Q: The surface this antibody Fv covers is mostly helical, with acidic side chains around a patch of small and nonpolar ones. It belongs to a predicted oxidoreductase from Actinomycetes that resembles aryl-alcohol dehydrogenases.

The target sequence is: MRTGKVRYLGVSNYGGWQLMKALAVSDAHNYQRFVSNQIYYSLESRDSEYDLIPASIDQGLGVMVWSPLAGGLLTGKYRRSEKAPEGTRRVDERWQEPPVRDPDRLYDTVEVLVGVAEGRGVSPAQVALAYLLRKPGVTSLVIGARKDDQLADNLGVADLTLNDEEFAALDKISRPELIYPYWHQAHFAVDRLGPGDHALLDQYVAA

The starting antibody is: VH: EVQLVESGGGLVQPGGSLRLSCAASGFTVRLRAIHWVRQAPGKGLEWVASIWNIVDVTSYADSVKGRFTISADTSKNTAYLQMNSLRAEDTAVYYCARFLPGGRMYWGQGTLVTVSS VL: DIQMTQSPSSLSASVGDRVTITCRASQSTNDPVAWYQQKPGKAPKLLIYSDSNLESGVPSRFSGSRSGTDFTLTISSLQPEDFATYYCQQNDPFLLTFGQGTKVEIK

In silico complex, binder last:
Amino acid sequence: MRTGKVRYLGVSNYGGWQLMKALAVSDAHNYQRFVSNQIYYSLESRDSEYDLIPASIDQGLGVMVWSPLAGGLLTGKYRRSEKAPEGTRRVDERWQEPPVRDPDRLYDTVEVLVGVAEGRGVSPAQVALAYLLRKPGVTSLVIGARKDDQLADNLGVADLTLNDEEFAALDKISRPELIYPYWHQAHFAVDRLGPGDHALLDQYVAA
Amino acid sequence: EVQLVESGGGLVQPGGSLRLSCAASGFTVRLRAIHWVRQAPGKGLEWVASIWNIVDVTSYADSVKGRFTISADTSKNTAYLQMNSLRAEDTAVYYCARFLPGGRMYWGQGTLVTVSS
Amino acid sequence: DIQMTQSPSSLSASVGDRVTITCRASQSTNDPVAWYQQKPGKAPKLLIYSDSNLESGVPSRFSGSRSGTDFTLTISSLQPEDFATYYCQQNDPFLLTFGQGTKVEIK
Repeated sequence: MRTGKVRYLGVSNYGGWQLMKALAVSDAHNYQRFVSNQIYYSLESRDSEYDLIPASIDQGLGVMVWSPLAGGLLTGKYRRSEKAPEGTRRVDERWQEPPVRDPDRLYDTVEVLVGVAEGRGVSPAQVALAYLLRKPGVTSLVIGARKDDQLADNLGVADLTLNDEEFAALDKISRPELIYPYWHQAHFAVDRLGPGDHALLDQYVAA
Repeated sequence: EVQLVESGGGLVQPGGSLRLSCAASGFTVRLRAIHWVRQAPGKGLEWVASIWNIVDVTSYADSVKGRFTISADTSKNTAYLQMNSLRAEDTAVYYCARFLPGGRMYWGQGTLVTVSS
Repeated sequence: DIQMTQSPSSLSASVGDRVTITCRASQSTNDPVAWYQQKPGKAPKLLIYSDSNLESGVPSRFSGSRSGTDFTLTISSLQPEDFATYYCQQNDPFLLTFGQGTKVEIK
């Protein structure tokens, strides 16, 4: 009896080039390819949109998202620069993983998140999850629940679909700054983009 | 406590202009959508325009596009509705509003605009 | 755009009657619906938000429900103070859509 082997192979926490190298090694040696890619992805950190998500789309991999609420930062409990509630600390003083690269963008994103939640009469957490489920390539979200009521709240997201305006507001306020080579591609190489590249660059490419 | 206070209503002739103000307190105007809704005498409620400054979104009902402009001054925590080329059918009580937690909407007290020829 | 079609446009009823008012969305949506009561010369008063939640201070004779694209406000036993106009409104932080209103009059 084989133990410890999973019927569907997956990888987690690779860089995009490592992901492609592993697939190429499997192809070259006729090994079974992995079928899923588990990544950190949230409204707080969309860095996986640079290469991991495009590569996963290109290669037909399922994308499983961990920490879709950024460890709770996307629940509305943490707000801009007011002193941390008693017994807690500000994000920039205590937060170790996942790291917050741009606290100003985080807090602005949280305010838009809360505003959408107010209009829909739902929780900010539900809105954040619904946003990710609408993004290209996302197959599933891995969420942690410590209580039945938190699980019930998170499961309510199955009935929540953001409209185009809600989605666009969240997408715009949380949008990462492009880094090389993607800003060059968005402006000067649009005619060379494949389907995976469009998952990243369509939000930046002028019509 | 959220408050919205409308002002600037009055009597104006057709083709004229008027600017309504919506002074906000209890929240920062930049961070939330502000809506203008009107009600003509004996008629129903009609959405007019919305602004959400932090995401640079404005939107307008078809009946007012090209004539009305919604804006905000974040330093004064106030939203505005500039109404140009006014018509008799623009006669209404104008409310500003925003959503509160839970999907509830807070309404101001309204300001009357009368356009009469 | 989503349109909310409210019916009836008016109705006559007696104190103690059960009254039902319906709004229909022009397309299926998960957007929540609110219900307002308005008396002459007054601003609209929130009754129901998020389809079925009763606003604080609103009597329990008011209830709301959703079935597909149909949204219903029910007054289980009409009182003298309930003679008013009622509006449905679809909630959206960017787009508000109102029904045309239902006037509830004394029979």

With residues numbered sequentially along each chain, how do the two meet?

A: The heavy chain lies along the target helix running through Asp108, Glu111, Val112, Gly115 and Glu118, while the light chain reaches the target's Arg120, Glu165 and Glu166. Every structure and outcome here comes from a prediction model, and none has been measured. Each mutant is compared with the reference, the best design up to that point.

Q: What happens with leucine in place of light-chain Asn91?

A: The mutant is expected to be a weaker binder. Both side chains, in CDR-L3, only graze the target's Gly119, so the contacts leave the result unexplained. Leucine cannot hydrogen bond through its side chain, which may matter beside an exposed glycine backbone.

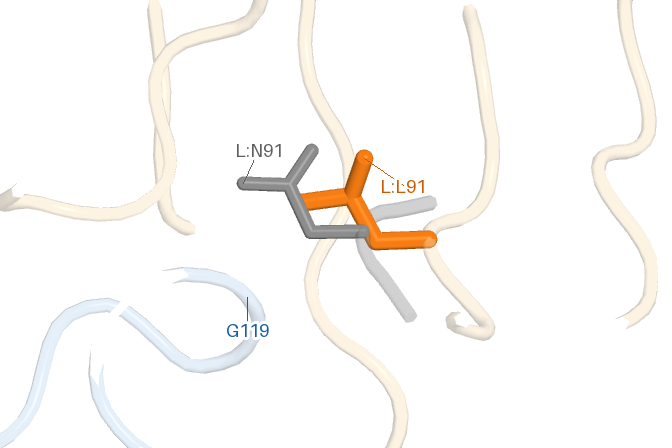
Leucine in place of light-chain Asn91 beside Gly119, with the old side chain gray, the new one orange and target residues blue. Here and below, any dashes link polar atoms that lie close in one sampled model; only those that persist from model to model count as bonds in the text.

Q: And phenylalanine in place of heavy-chain Leu100?

A: The modelled interface deteriorates. This CDR-H3 position just brushes the target's Glu118 with either residue. The ring adds bulk without finding a partner and might be awkward for the loop to accommodate, though no change in contacts shows this.

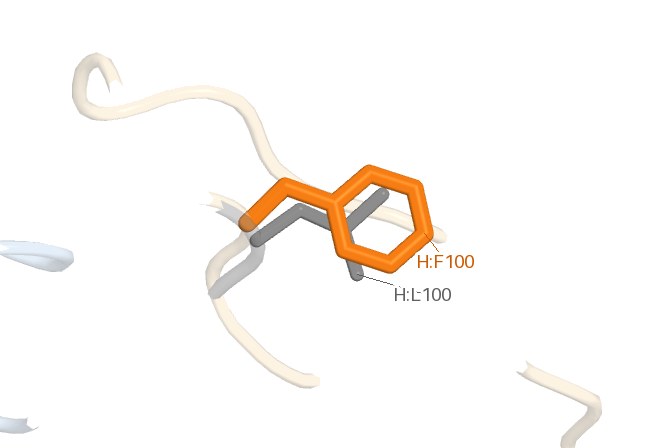
Phenylalanine in place of heavy-chain Leu100, with no target residue near enough to be drawn.

Q: What about asparagine in place of light-chain Asp31?

A: This mutant is predicted to bind more tightly and becomes the reference. The aspartate, in CDR-L1, forms a salt bridge with the target's Arg120 but also sits near its negatively charged Glu166. Asparagine has neither interaction and hydrogen bonds to the target's Asn163 instead. Relief from repulsion plausibly outweighs losing both the salt bridge and a hydrogen bond from light-chain Asn30 to the backbone of target Asp159.

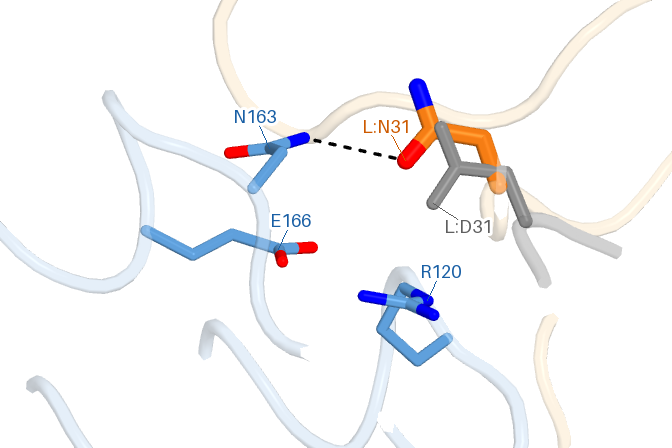
Asparagine in place of light-chain Asp31, with the target's Arg120, Asn163 and Glu166.

Q: How does asparagine in place of light-chain Asp92 fare?

A: It gives a better predicted binder, and the mutation is carried forward. The aspartate in CDR-L3 lies close to the like charge of the target's Glu165. Asparagine, similar in shape but neutral, makes only slight contact with Asn163 and Glu165 on the target. With no new bond apparent, removing the repulsion is the likeliest explanation.

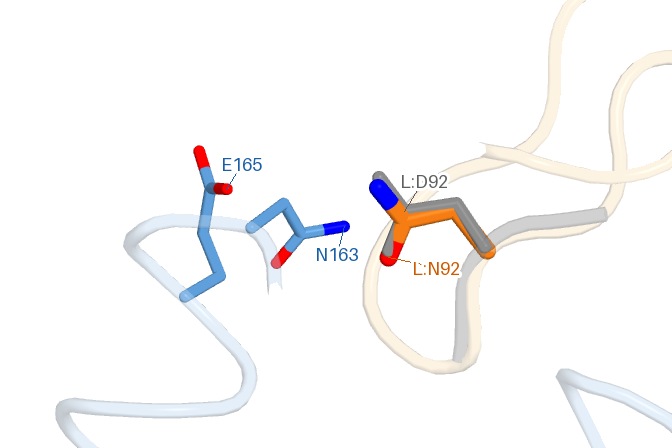
Asparagine in place of light-chain Asp92, with the target's Asn163 and Glu165.

Q: Suppose leucine stands in place of the new light-chain Asn31?

A: Predicted binding is about the same, so asparagine stays. Leucine gives up the hydrogen bond to target Asn163 and lightly touches target Gly119 and Arg120. Light-chain Pro93 gains packing against target Gly115, while heavy-chain Arg32 loses its own packing there, along with its salt bridge and backbone hydrogen bond to target Glu111. That both neutral residues do comparably suggests the earlier gain owes more to shedding the charge than to the hydrogen bond.

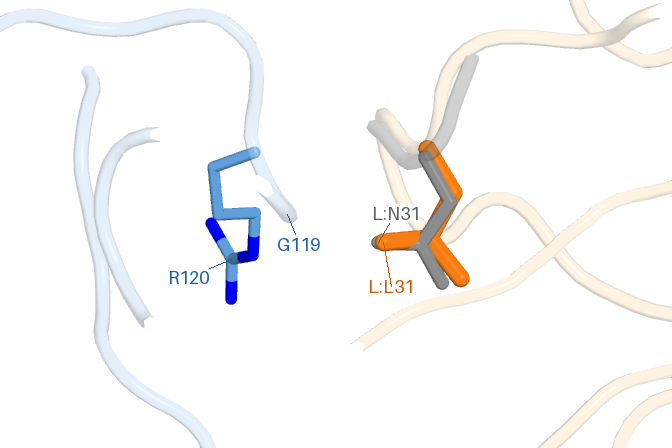
Leucine in place of light-chain Asn31 near the target's Gly119 and Arg120, with the old binder laid onto the new pose.

Q: What does proline in place of heavy-chain Ile54 do?

A: The mutant is expected to be a far weaker binder. Isoleucine, in CDR-H2, rests against the target's Asp108 and Val112, whereas the proline version cannot be placed on the target with confidence. Proline offers less nonpolar reach and constrains the backbone, so lost packing, a distorted loop or both could be responsible.

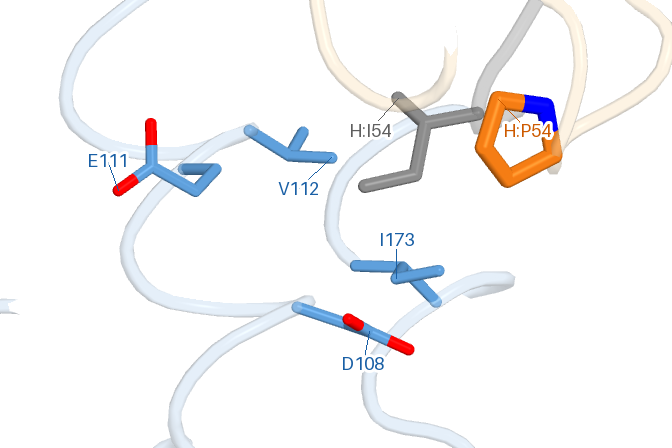
Proline in place of heavy-chain Ile54, with the target's Asp108, Glu111, Val112 and Ile173.

Q: And valine in place of light-chain Pro93?

A: The modelled interface improves, making this mutant the reference. Proline lies against the target's Glu166, while valine lightly touches its Gly115, Val116 and Gly119. Heavy-chain Val55 also loses a backbone hydrogen bond to target Lys172. Such faint new contacts do not clearly explain a gain, but freeing the CDR-L3 backbone may let a nonpolar side chain settle nearer the nonpolar face of the helix.

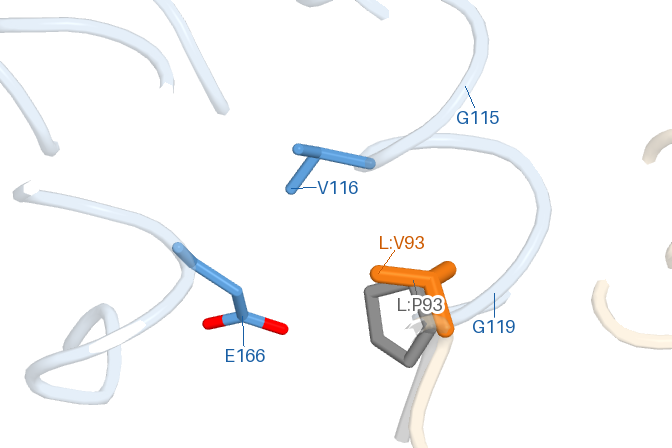
Valine in place of light-chain Pro93, with the target's Gly115, Val116, Gly119 and Glu166.

Q: What comes of lysine in place of heavy-chain Arg104?

A: The mutant is an equally good predicted binder, and the reference stands. Neither residue keeps a steady contact with the target from this CDR-H3 position, and the exchange preserves the positive charge.

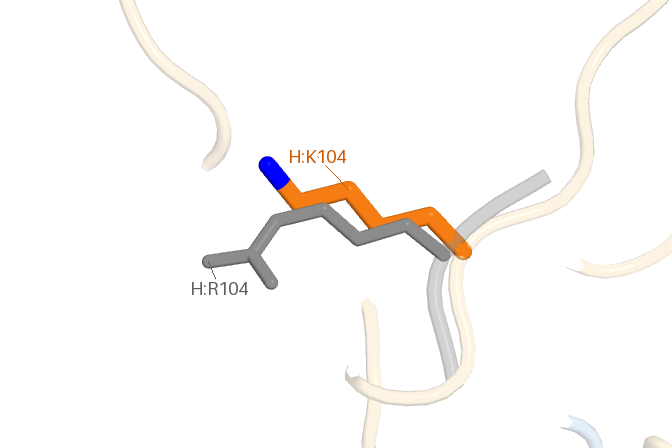
Lysine in place of heavy-chain Arg104, with no target residue within drawing range.

Q: How about histidine in place of heavy-chain Phe99?

A: It is predicted to bind more weakly. Both rings, in CDR-H3, lie against the target's Glu118 and Gly119, but the surroundings change. Heavy-chain Gly103 loses its backbone-to-backbone hydrogen bond with Glu118, and light-chain Asn91 loses the hydrogen bond it makes in the reference to the backbone of Gly119. The larger, less polar phenylalanine probably helps seat both loops at the end of the helix.

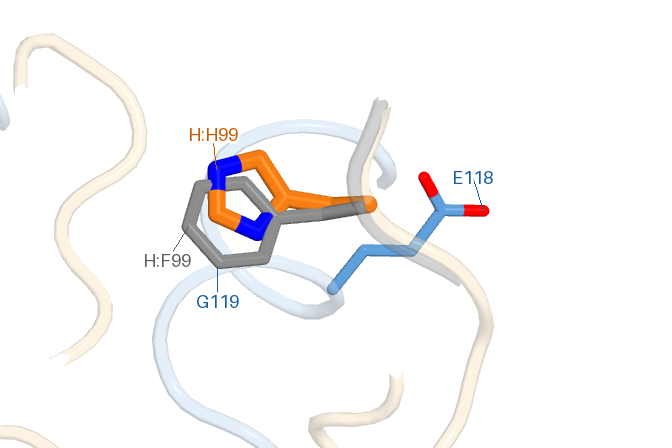
Histidine in place of heavy-chain Phe99, with the target's Glu118 and Gly119.

Q: What is the effect of threonine in place of light-chain Ser52?

A: The modelled interface holds level, and serine is retained. This CDR-L2 position has no lasting contact with the target before or after, so the added methyl group has little to act on.

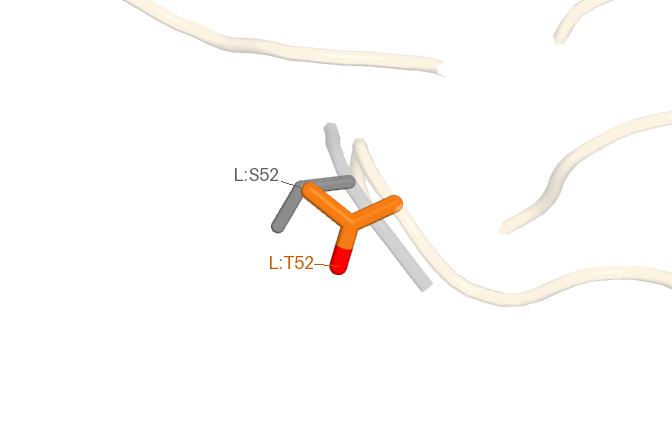
Threonine in place of light-chain Ser52, with no target residue close enough to appear.

Q: And tyrosine in place of heavy-chain Arg30?

A: The mutant is expected to bind about as well as the reference, which is kept. Arginine, in CDR-H1, forms a salt bridge with the target's Asp108, and tyrosine finds no steady partner. The bridge therefore seems dispensable, perhaps because water competes for charges at the edge of an interface.

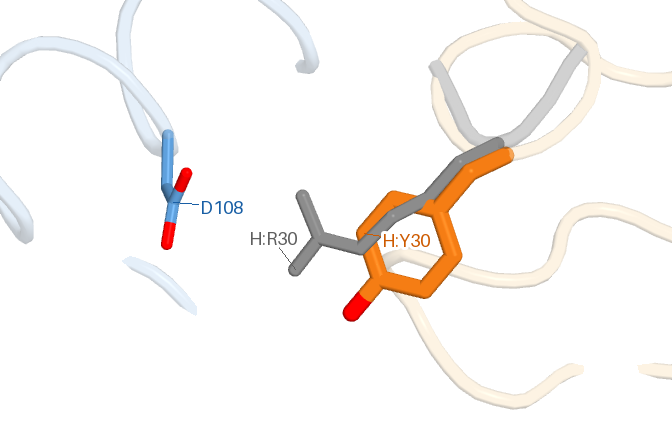
Tyrosine in place of heavy-chain Arg30, with the target's Asp108.

Q: What follows from glycine in place of light-chain Ser50?

A: Predicted binding hardly changes, so serine remains. From CDR-L2 it skims the target's Arg120 and Gly121, and glycine loses even that. These glancing contacts apparently contribute little.

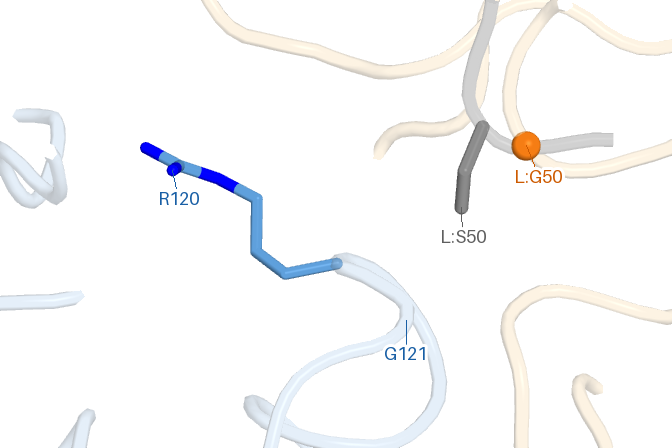
Glycine in place of light-chain Ser50, with the target's Arg120 and Gly121.

Q: What about aspartate in place of heavy-chain Ile54?

A: The result is a much poorer predicted binder. Isoleucine's packing against the target's Asp108 and Val112 gives way to a complex with no reliable arrangement. Aspartate would bring a negative charge up to a nonpolar valine and an acidic neighbor. Taken with the proline mutant, this suggests the site needs a substantial nonpolar side chain on an ordinary backbone.

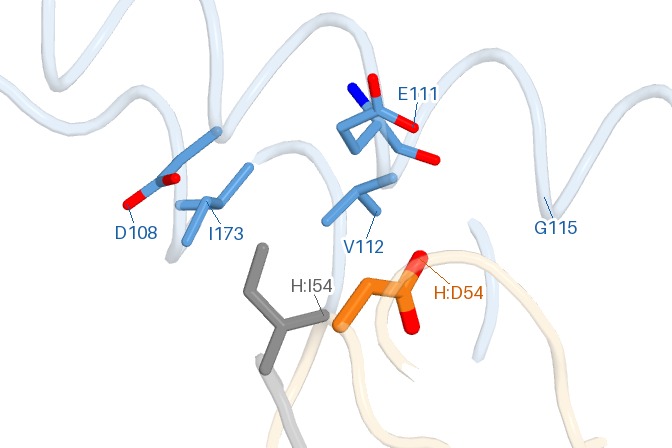
Aspartate in place of heavy-chain Ile54, laid onto the earlier design's pose, with the target's Asp108, Glu111, Val112, Gly115 and Ile173.

Q: How does valine in place of heavy-chain Leu100 compare?

A: It is predicted to bind about as tightly, and leucine stays. Both make only marginal contact with the target's Glu118. Since valine is tolerated and phenylalanine is a setback, the position may simply suit a modest aliphatic side chain.

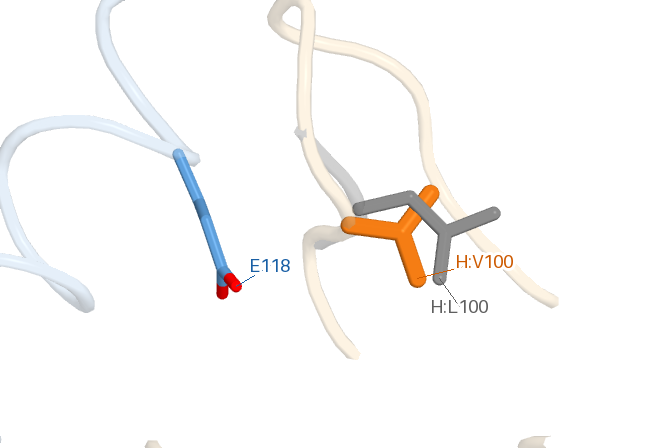
Valine in place of heavy-chain Leu100, with the target's Glu118.

Q: What happens with lysine in place of heavy-chain Arg32?

A: The modelled interface is neither better nor worse overall, so arginine is kept. From CDR-H1, arginine forms salt bridges with the target's Glu111 and Glu118, hydrogen bonds to the Glu111 backbone and packs along Val114, Gly115 and Glu118. Lysine retains only the Glu118 bridge, and both sit near the like charge of target Arg79.

Elsewhere, heavy-chain Pro101 stops packing against Glu118, but light-chain Asn92 gains a hydrogen bond to target Glu166, and light-chain Val93 settles against target Gly115 and Val116. Those gains may offset the losses.

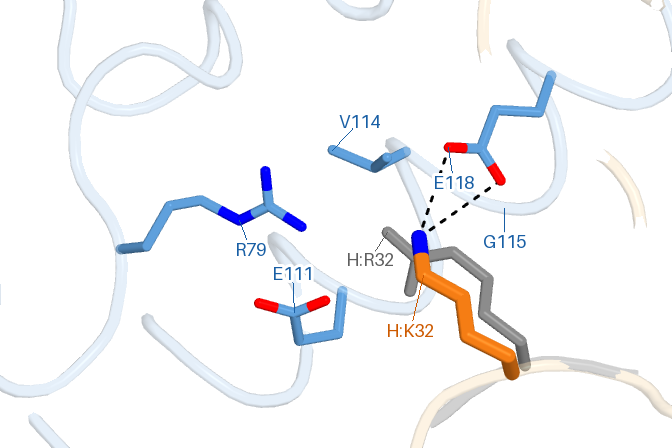
Lysine in place of heavy-chain Arg32, with the target's Arg79, Glu111, Val114, Gly115 and Glu118.

Q: And tryptophan in place of heavy-chain Arg32?

A: The modelled interface deteriorates sharply. Arginine's network around the target's Glu111 and Glu118 is replaced by no trustworthy binding position at all. Tryptophan is bulky, rigid and uncharged, and because lysine is tolerated, a slender positive side chain appears to be what this spot requires.

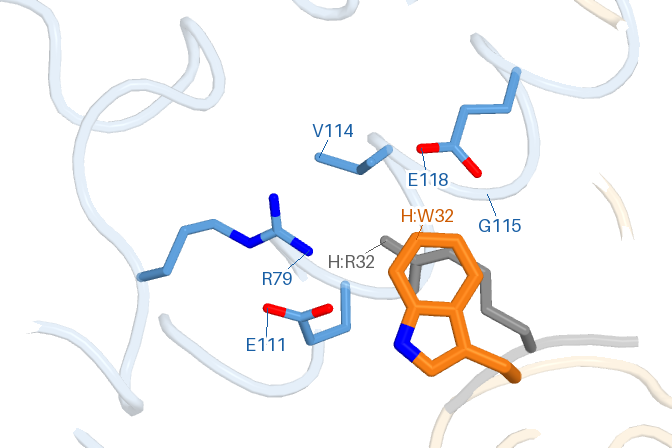
Tryptophan in place of heavy-chain Arg32, with the target's Arg79, Glu111, Val114, Gly115 and Glu118.

Q: Which design comes out best overall?

A: The one with light-chain Asn31, Asn92 and Val93 and an unchanged heavy chain. It is expected to be a far stronger binder than the starting antibody, and its interface is predicted with confidence.

Its sequence is: VH: EVQLVESGGGLVQPGGSLRLSCAASGFTVRLRAIHWVRQAPGKGLEWVASIWNIVDVTSYADSVKGRFTISADTSKNTAYLQMNSLRAEDTAVYYCARFLPGGRMYWGQGTLVTVSS VL: DIQMTQSPSSLSASVGDRVTITCRASQSTNNPVAWYQQKPGKAPKLLIYSDSNLESGVPSRFSGSRSGTDFTLTISSLQPEDFATYYCQQNNVFLLTFGQGTKVEIK

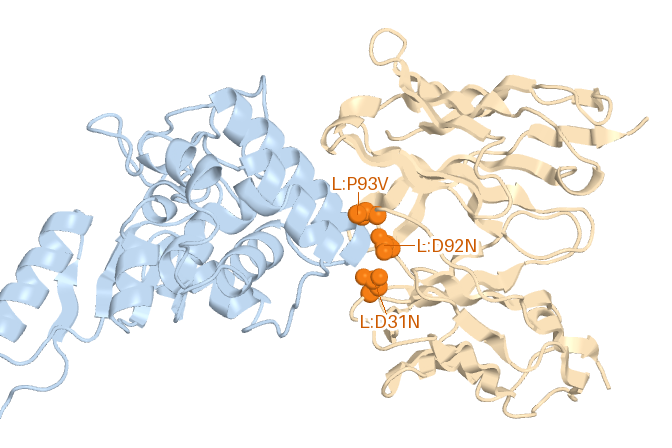
The whole final complex, with the target pale blue, the binder pale orange and the side chains that differ from the start as orange spheres.

Q: What does this target want from a binder?

A: The predictions favor a flexible positive side chain at heavy-chain 32, facing the target's Glu118, and a nonpolar one such as isoleucine at heavy-chain 54, against Val112. They prefer phenylalanine at heavy-chain 99 and asparagine at light-chain 91, around the target's Glu118 and Gly119. Heavy-chain Trp52, Val55 and Arg98 and light-chain Phe94 also line the interface, though their importance is untested.

Near the target's Glu165 and Glu166, the predictions favor neutral residues at light-chain 31 and 92, even at the price of a salt bridge, and valine over proline at light-chain 93. Heavy-chain 30 and 104 and light-chain 50 and 52 each tolerate the substitution examined.

The changes to avoid, by these predictions, are aspartate facing that acidic patch, proline or aspartate at heavy-chain 54, bulky rings at heavy-chain 32 or 100, histidine at heavy-chain 99 and leucine at light-chain 91.